# Refining a nanobody against a DUF4186 domain-containing protein

The starting design was a nanobody that sat against a largely helical surface of a DUF4186 domain-containing protein, holding it mainly through CDR2 and CDR3. All structures and binding outcomes described here were computed, and none was tested by experiment.

Target sequence: MTADDEQQWIAETLTRLQHSAFRAKFVLTDKDRAYARVKGKATIDRHAHEMLRERVGAAEPKNDGKQTPWRGHPVFTSQHATATCCRGCIEKWHHIPKGRELTEAEVNRLADLVMAWIERDLINHPAR

Starting nanobody: EVQLVESGGGLVQAGGSLRLSCVASGIEDSDHYMAWYRQPPGNERDWVATIFRRFILYADSVKGRFTVSRDNAKNTLYLQMNSLEPEDTATYYCWDIWGDIWGQGTLVTVSS

The predicted pose of the binder on its target:
Amino acid sequence: MTADDEQQWIAETLTRLQHSAFRAKFVLTDKDRAYARVKGKATIDRHAHEMLRERVGAAEPKNDGKQTPWRGHPVFTSQHATATCCRGCIEKWHHIPKGRELTEAEVNRLADLVMAWIERDLINHPAR
Amino acid sequence: EVQLVESGGGLVQAGGSLRLSCVASGIEDSDHYMAWYRQPPGNERDWVATIFRRFILYADSVKGRFTVSRDNAKNTLYLQMNSLEPEDTATYYCWDIWGDIWGQGTLVTVSS
Repeated sequence: MTADDEQQWIAETLTRLQHSAFRAKFVLTDKDRAYARVKGKATIDRHAHEMLRERVGAAEPKNDGKQTPWRGHPVFTSQHATATCCRGCIEKWHHIPKGRELTEAEVNRLADLVMAWIERDLINHPAR
Repeated sequence: EVQLVESGGGLVQAGGSLRLSCVASGIEDSDHYMAWYRQPPGNERDWVATIFRRFILYADSVKGRFTVSRDNAKNTLYLQMNSLEPEDTATYYCWDIWGDIWGQGTLVTVSS
């Protein structure tokens, strides 16, 4: 997958997610935005990879259906908004089968989607 | 020390064109997502355009007249403004999305 193909996939996926009333309602809190800005892109990206790998990456993740907290980090909100919060959501929305470990390429792709959602939220909400 | 410096503003007749530049210094060579805003005299800042990853988004009021581009080698964001109208008179700012850093602005005055 080229860089242009990945960006196109991200754009199409974010558009599809907006058609879901549940997914479309998520927005970062002011506290989460401040945290993201203080930590910076590189740190939040690392957190996104770690959280995906650690919480949903295994073939049979613990706490099935409850792998991702609802709040406490901008990545968590983005995971719910992008349907990357559990293996069932990942299979339904992103067509990655449950029952096997996520590959590193799959983690990277999902992390890029999570980051793109956060970035769009930051664009729409300047701290001023 | 991260800084954004806008330039290219000035006085132009209605229907004219200007090209604004925003140079980023003190920022790493990584991808920086930047936006253009403008503040008309006596008004709040209005969003103009954003580069978001590989997408360029425009406010409806400038679509078709303004074009954003980027030169990553120079860490520079450009705003090409064509068919300028008096309503485009404003101080134009660039903004770094992640760093939440604003430039000092460059004034554009469009006279009839």

Residues are numbered sequentially along each chain, not by an antibody scheme, and belong to the binder unless marked as the target's.

In CDR3, W98 lay among target A36, G40, K41, I44, M115 and L122 and hydrogen-bonded to target E119. Nearby, W95 and I97 covered a nonpolar patch formed by target L122, I123 and P126. In CDR2, F52 rested on the helix bearing target E119 and R120, while R53 and R54 formed salt bridges with target E119 and D4, respectively. Each candidate was made from the best design so far, called the working design, and compared with it.

## The CDR2 and CDR3 contact surface

Y33L/R53K/R54D/W98L made predicted binding weaker. The candidate could not be placed reliably, so only the old contacts offered clues. Leucine could not supply the hydrogen bond of W98, and aspartate at 54 may have repelled target D4. The starting design was retained.

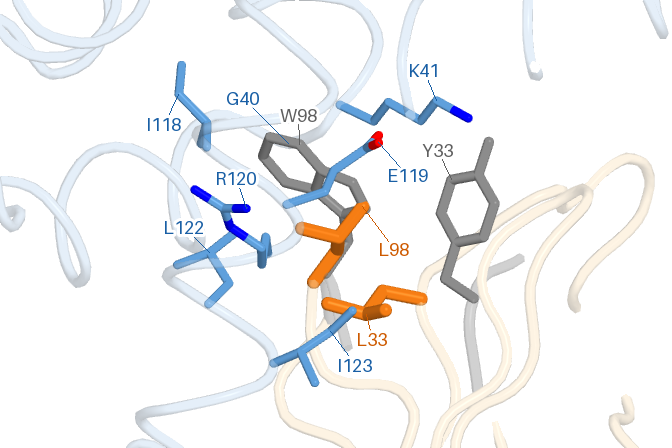
W98L and Y33L laid onto the earlier pose near target K41, E119 and I123, with old side chains gray, new ones orange and target residues blue. Throughout, dashed lines are the polar contacts of just the one model drawn; some don't hold up in repeat predictions, and the text doesn't count them.

Following L57E/I97V, predicted affinity increased. The smaller valine kept target L122 and I123 and also reached target E119, while position 57 made no lasting contact in either form. Elsewhere, Y37 gained a hydrogen bond to the backbone of target I123, suggesting a subtle reseating. Neither mutation could be credited alone, and both entered the working design.

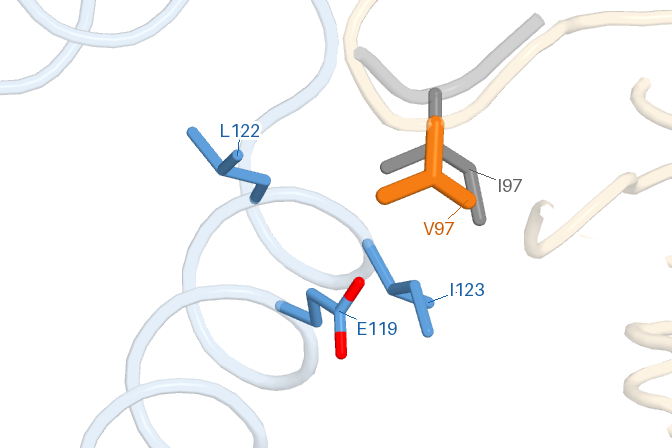
I97V beside target E119, L122 and I123.

After F55T/W95I, modelled binding was far worse than that of the working design. F55 had touched target Q7, and W95 target A127. No dependable pose emerged, possibly because the smaller, branched side chains could not replace these aromatic surfaces.

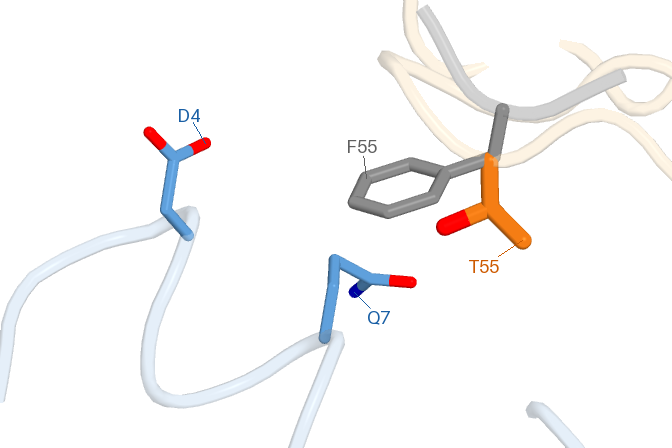
F55T with target D4 and Q7.

For Y33F/R53Y/F55I/W98L, predicted affinity fell sharply, and the binding geometry was uncertain. R53 had only grazed target A3, and Y33 and F55 had made modest contacts, but W98 had been extensively enclosed. Losing its indole ring was a plausible cause, though not an isolated one.

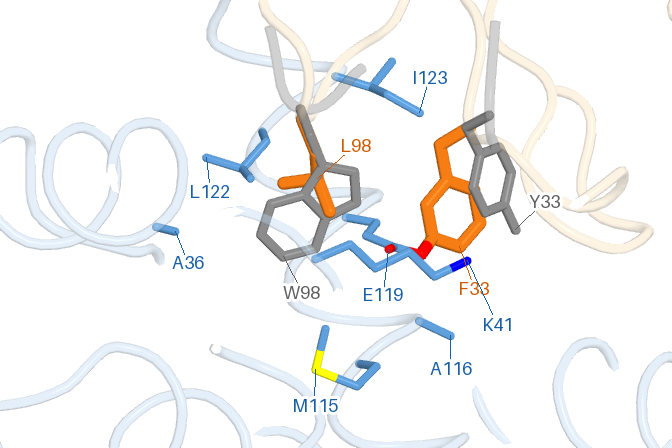
W98L and Y33F among target K41, M115, E119 and I123.

When F52S was made alone, expected binding went down. Ring packing against target Q7 gave way to a backbone hydrogen bond with that residue, and R54 lost its salt bridge to target D4. New contacts, including a salt bridge from D29 to target K41, apparently did not compensate, and F52 stayed.

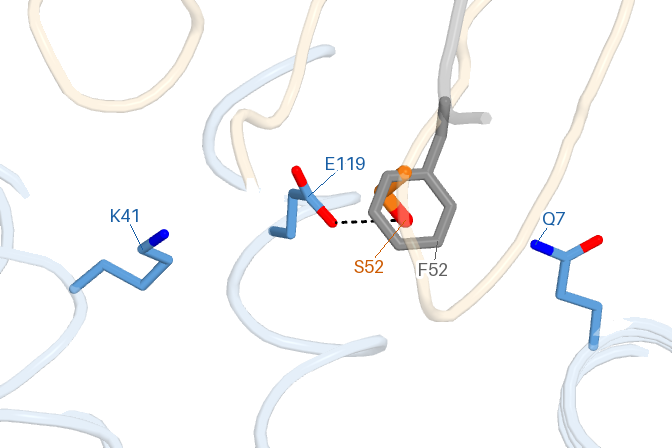
F52S with target Q7, K41 and E119.

## The polar rim

D31A/R54K/G99S/D100E made predicted binding stronger. D100 had merely brushed target R37 and A127, whereas the longer glutamate lay against target R37 and V38. S99 preserved the backbone hydrogen bond to target R37. However, A31 lost a backbone hydrogen bond to target K41, and K54 lacked the salt bridge to target D4 in this model. The added packing may have outweighed those losses, but the individual effects were not separated. All four mutations were carried forward.

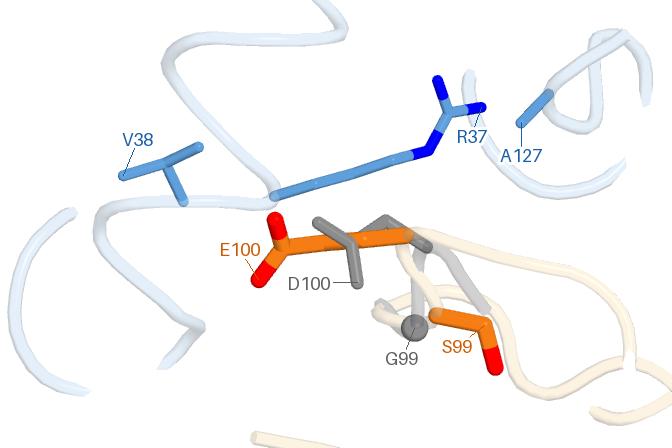
D100E and G99S beside target R37, V38 and A127.

Following D29S, computed affinity was essentially maintained. Aspartate and serine both only skimmed target K41, so the charge seemed to contribute little in this setting. The working design kept D29.

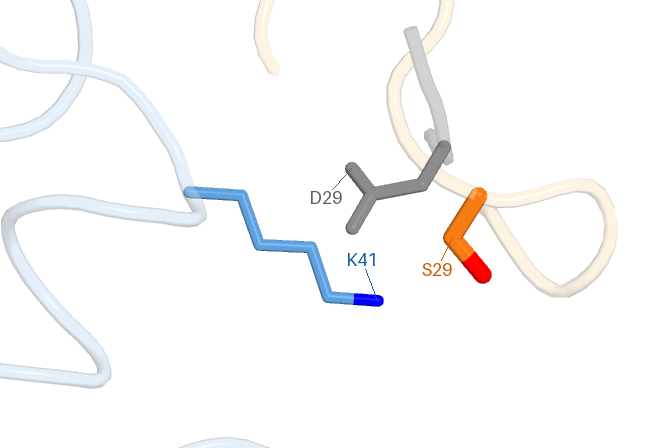
D29S near target K41.

## CDR1 and CDR2 against the target helices

Predicted binding after F52M/D96G was worse than that of the working design. Methionine lay on target E119 and R120, whereas phenylalanine had touched target Q7, and G96 gave up a marginal contact with target I123. Y33 also lost its packing against target R120 and I123. Glycine may have loosened CDR3, although either mutation could have been responsible.

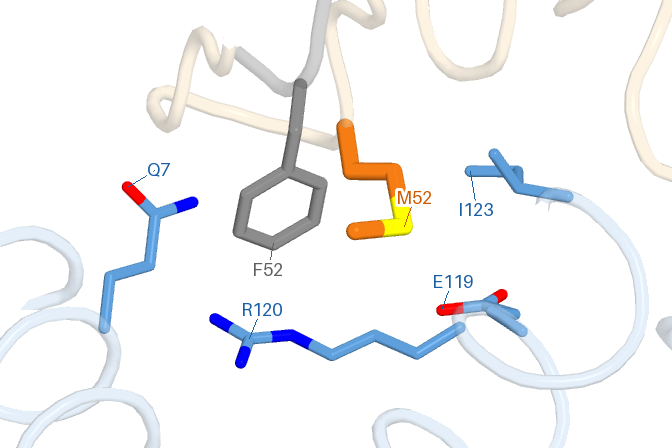
F52M with target Q7, E119, R120 and I123.

For Y33F/S99D, modelled affinity fell steeply. Phenylalanine retained the tyrosine's contacts with target E119, R120 and I123, but D99 lost the backbone hydrogen bond to target R37. This pointed toward position 99 without excluding a cost at 33. An acidic side chain near an arginine had not guaranteed a salt bridge.

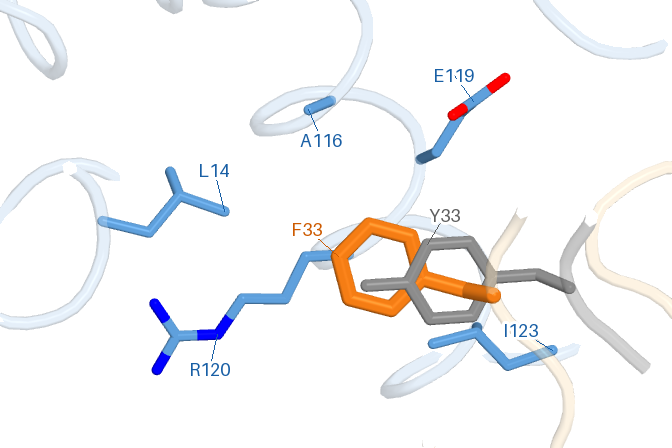
Y33F against target E119, R120 and I123.

With K54Y alone, predicted binding went far down, and no reliable pose was found. Lysine had made only glancing contact with target D4, so the contacts did not explain the size of the loss. A bulky, rigid ring may have fitted poorly at this polar edge.

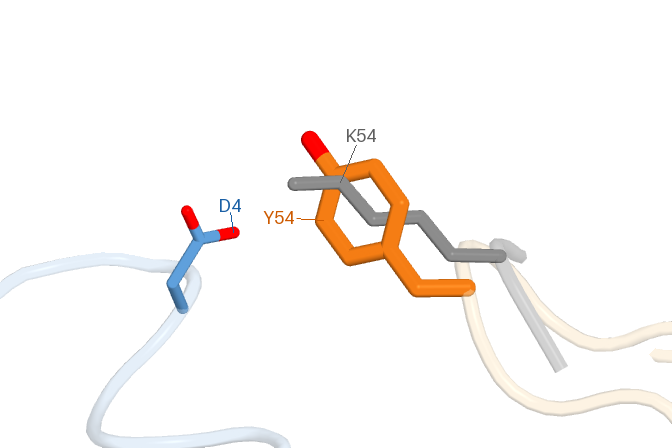
K54Y near target D4.

Y33N made computed binding stronger. Tyrosine had pressed against target E119, R120 and I123, whereas asparagine only lightly touched target E119 and I123. Meanwhile, F52 gained packing on target E119 and R120, and R53 on target A116. The small polar residue probably let CDR2 settle onto this helix, illustrating how trimming one side chain can benefit its neighbours. N33 joined the working design.

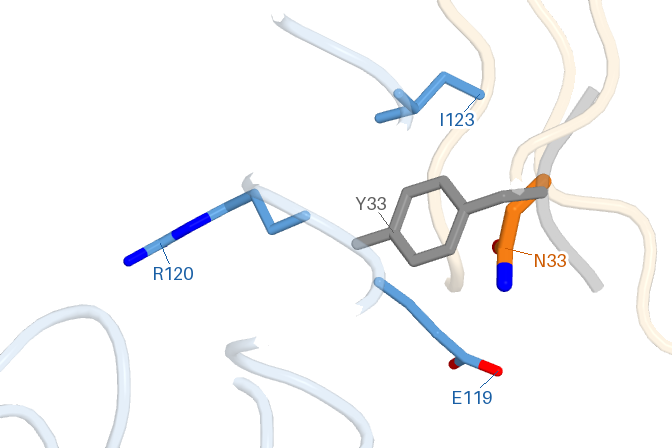
Y33N beside target E119, R120 and I123.

## The target's N-terminal helix and C-terminal tail

Following K54N/E100D, predicted affinity was about the same. In the updated working design, K54 formed a salt bridge with target D4 and a hydrogen bond with target Q8; asparagine replaced these with a hydrogen bond to target D4. D100 kept target R37 while adding a hydrogen bond to the backbone of target A127 and a salt bridge with target R128. Gains and losses may have cancelled, and neither mutation was adopted.

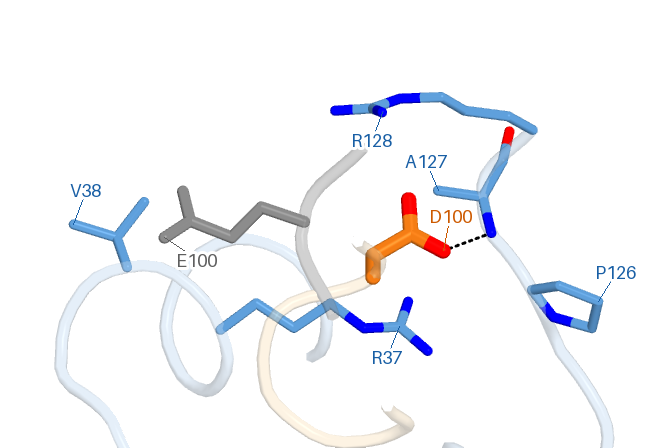
E100D with target R37, A127 and R128.

After E28L/A35V/F52L/K54D, expected binding was far worse than that of the working design. L28 lost the glutamate's contacts with target K41 and A42, and L52 kept target E119 but not R120. D54 gave up the bonds to target D4 and Q8, while V35 still touched target I123. The loss of polar contacts in both CDR1 and CDR2 offered a likely explanation.

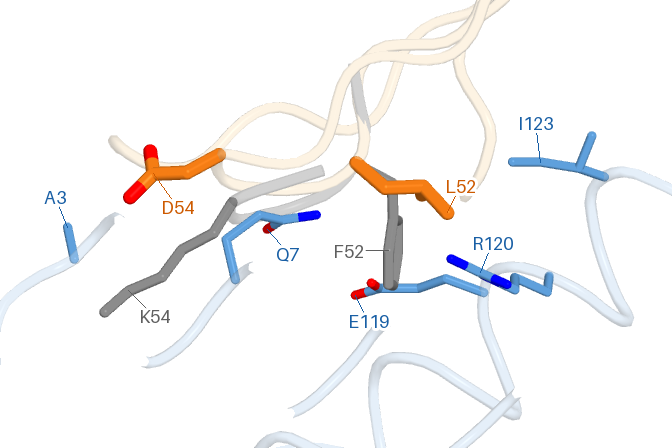
F52L and K54D near target Q7, E119 and R120, with the old binder laid onto the new pose.

For K54S/W95Y, predicted affinity fell. Tyrosine preserved packing on target P126 and A127 and added a hydrogen bond to the latter's backbone. Serine, however, replaced the lysine's bonds with only faint contacts. The binder also shifted, and D29 lost its salt bridge to target K41, so the cost may have been spread across the interface.

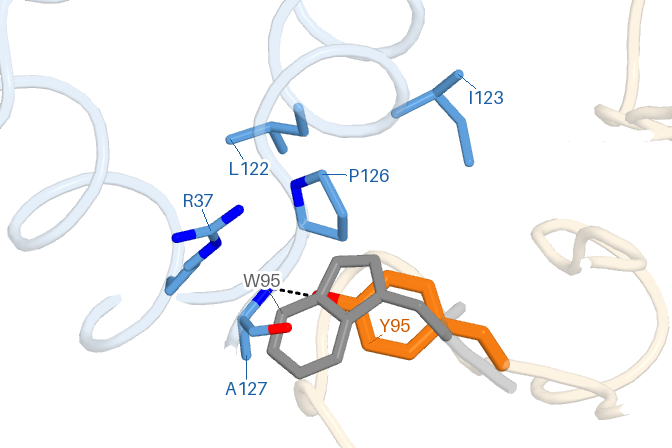
W95Y beside target I123, P126 and A127.

With S30A/E100D, modelled binding stayed about level. Position 30 had no persistent contact before or after. D100 again kept target R37 and bonded to the backbone of target A127, while Y37 lost contact with target P126. Either acidic residue seemed acceptable at 100, and the working design was unchanged.

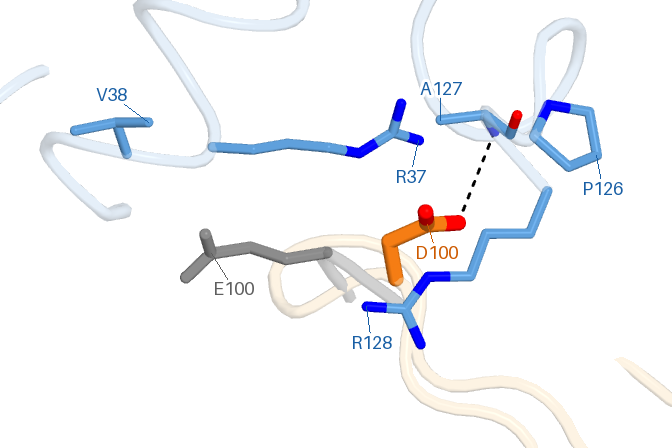
E100D with target R37, V38 and A127.

## The pocket between the helices

A35L/R53M/W98R/E100L made predicted binding much weaker and left no trustworthy pose. R53 and W98 had both bonded to target E119, while A35 had touched target I123 and E100 target R37. Methionine could not keep the salt bridge, and arginine at 98 would have brought charge into a largely nonpolar pocket. Either could have hurt, as could the two leucines.

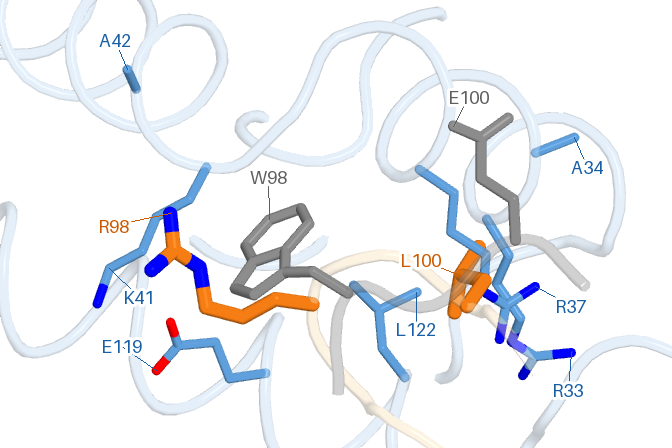
W98R and E100L laid onto the earlier pose near target R37, K41, E119 and L122.

## The interface as a whole

The best design carried D31A/Y33N/R54K/L57E/I97V/G99S/D100E. It was predicted to bind far better than the starting nanobody, and its interface was modelled with confidence.

Final nanobody: EVQLVESGGGLVQAGGSLRLSCVASGIEDSAHNMAWYRQPPGNERDWVATIFRKFIEYADSVKGRFTVSRDNAKNTLYLQMNSLEPEDTATYYCWDVWSEIWGQGTLVTVSS

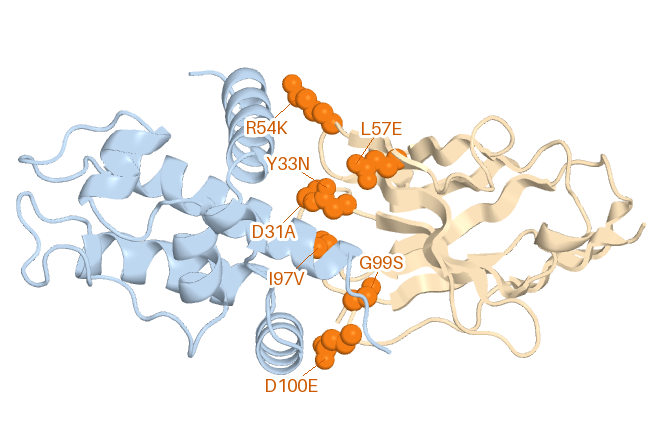
The final complex, with the target pale blue, the binder pale orange and side chains that differ from the start as orange spheres.

The predictions favored a tryptophan at 98, filling the pocket between the target helices and hydrogen-bonding to target E119. Around it they favored V97 and W95 over the nonpolar patch from target L122 to A127, with F52 and a positively charged R53 on the helix bearing target E119. At 33, a small asparagine was preferred to tyrosine despite touching less of the target.

At the rim, the favored designs placed a basic residue or asparagine at 54 near target D4, glutamate at 28 near target K41, and either acid at 100 against target R37. They also preserved the backbone hydrogen bond from position 99 to target R37.

The clearest substitutions to avoid were serine at 52 and tyrosine at 54, each of which lowered predicted binding alone. Replacing W95 or W98, or placing aspartate at 54 or 99, was also disfavored, although that evidence came only from combined mutations.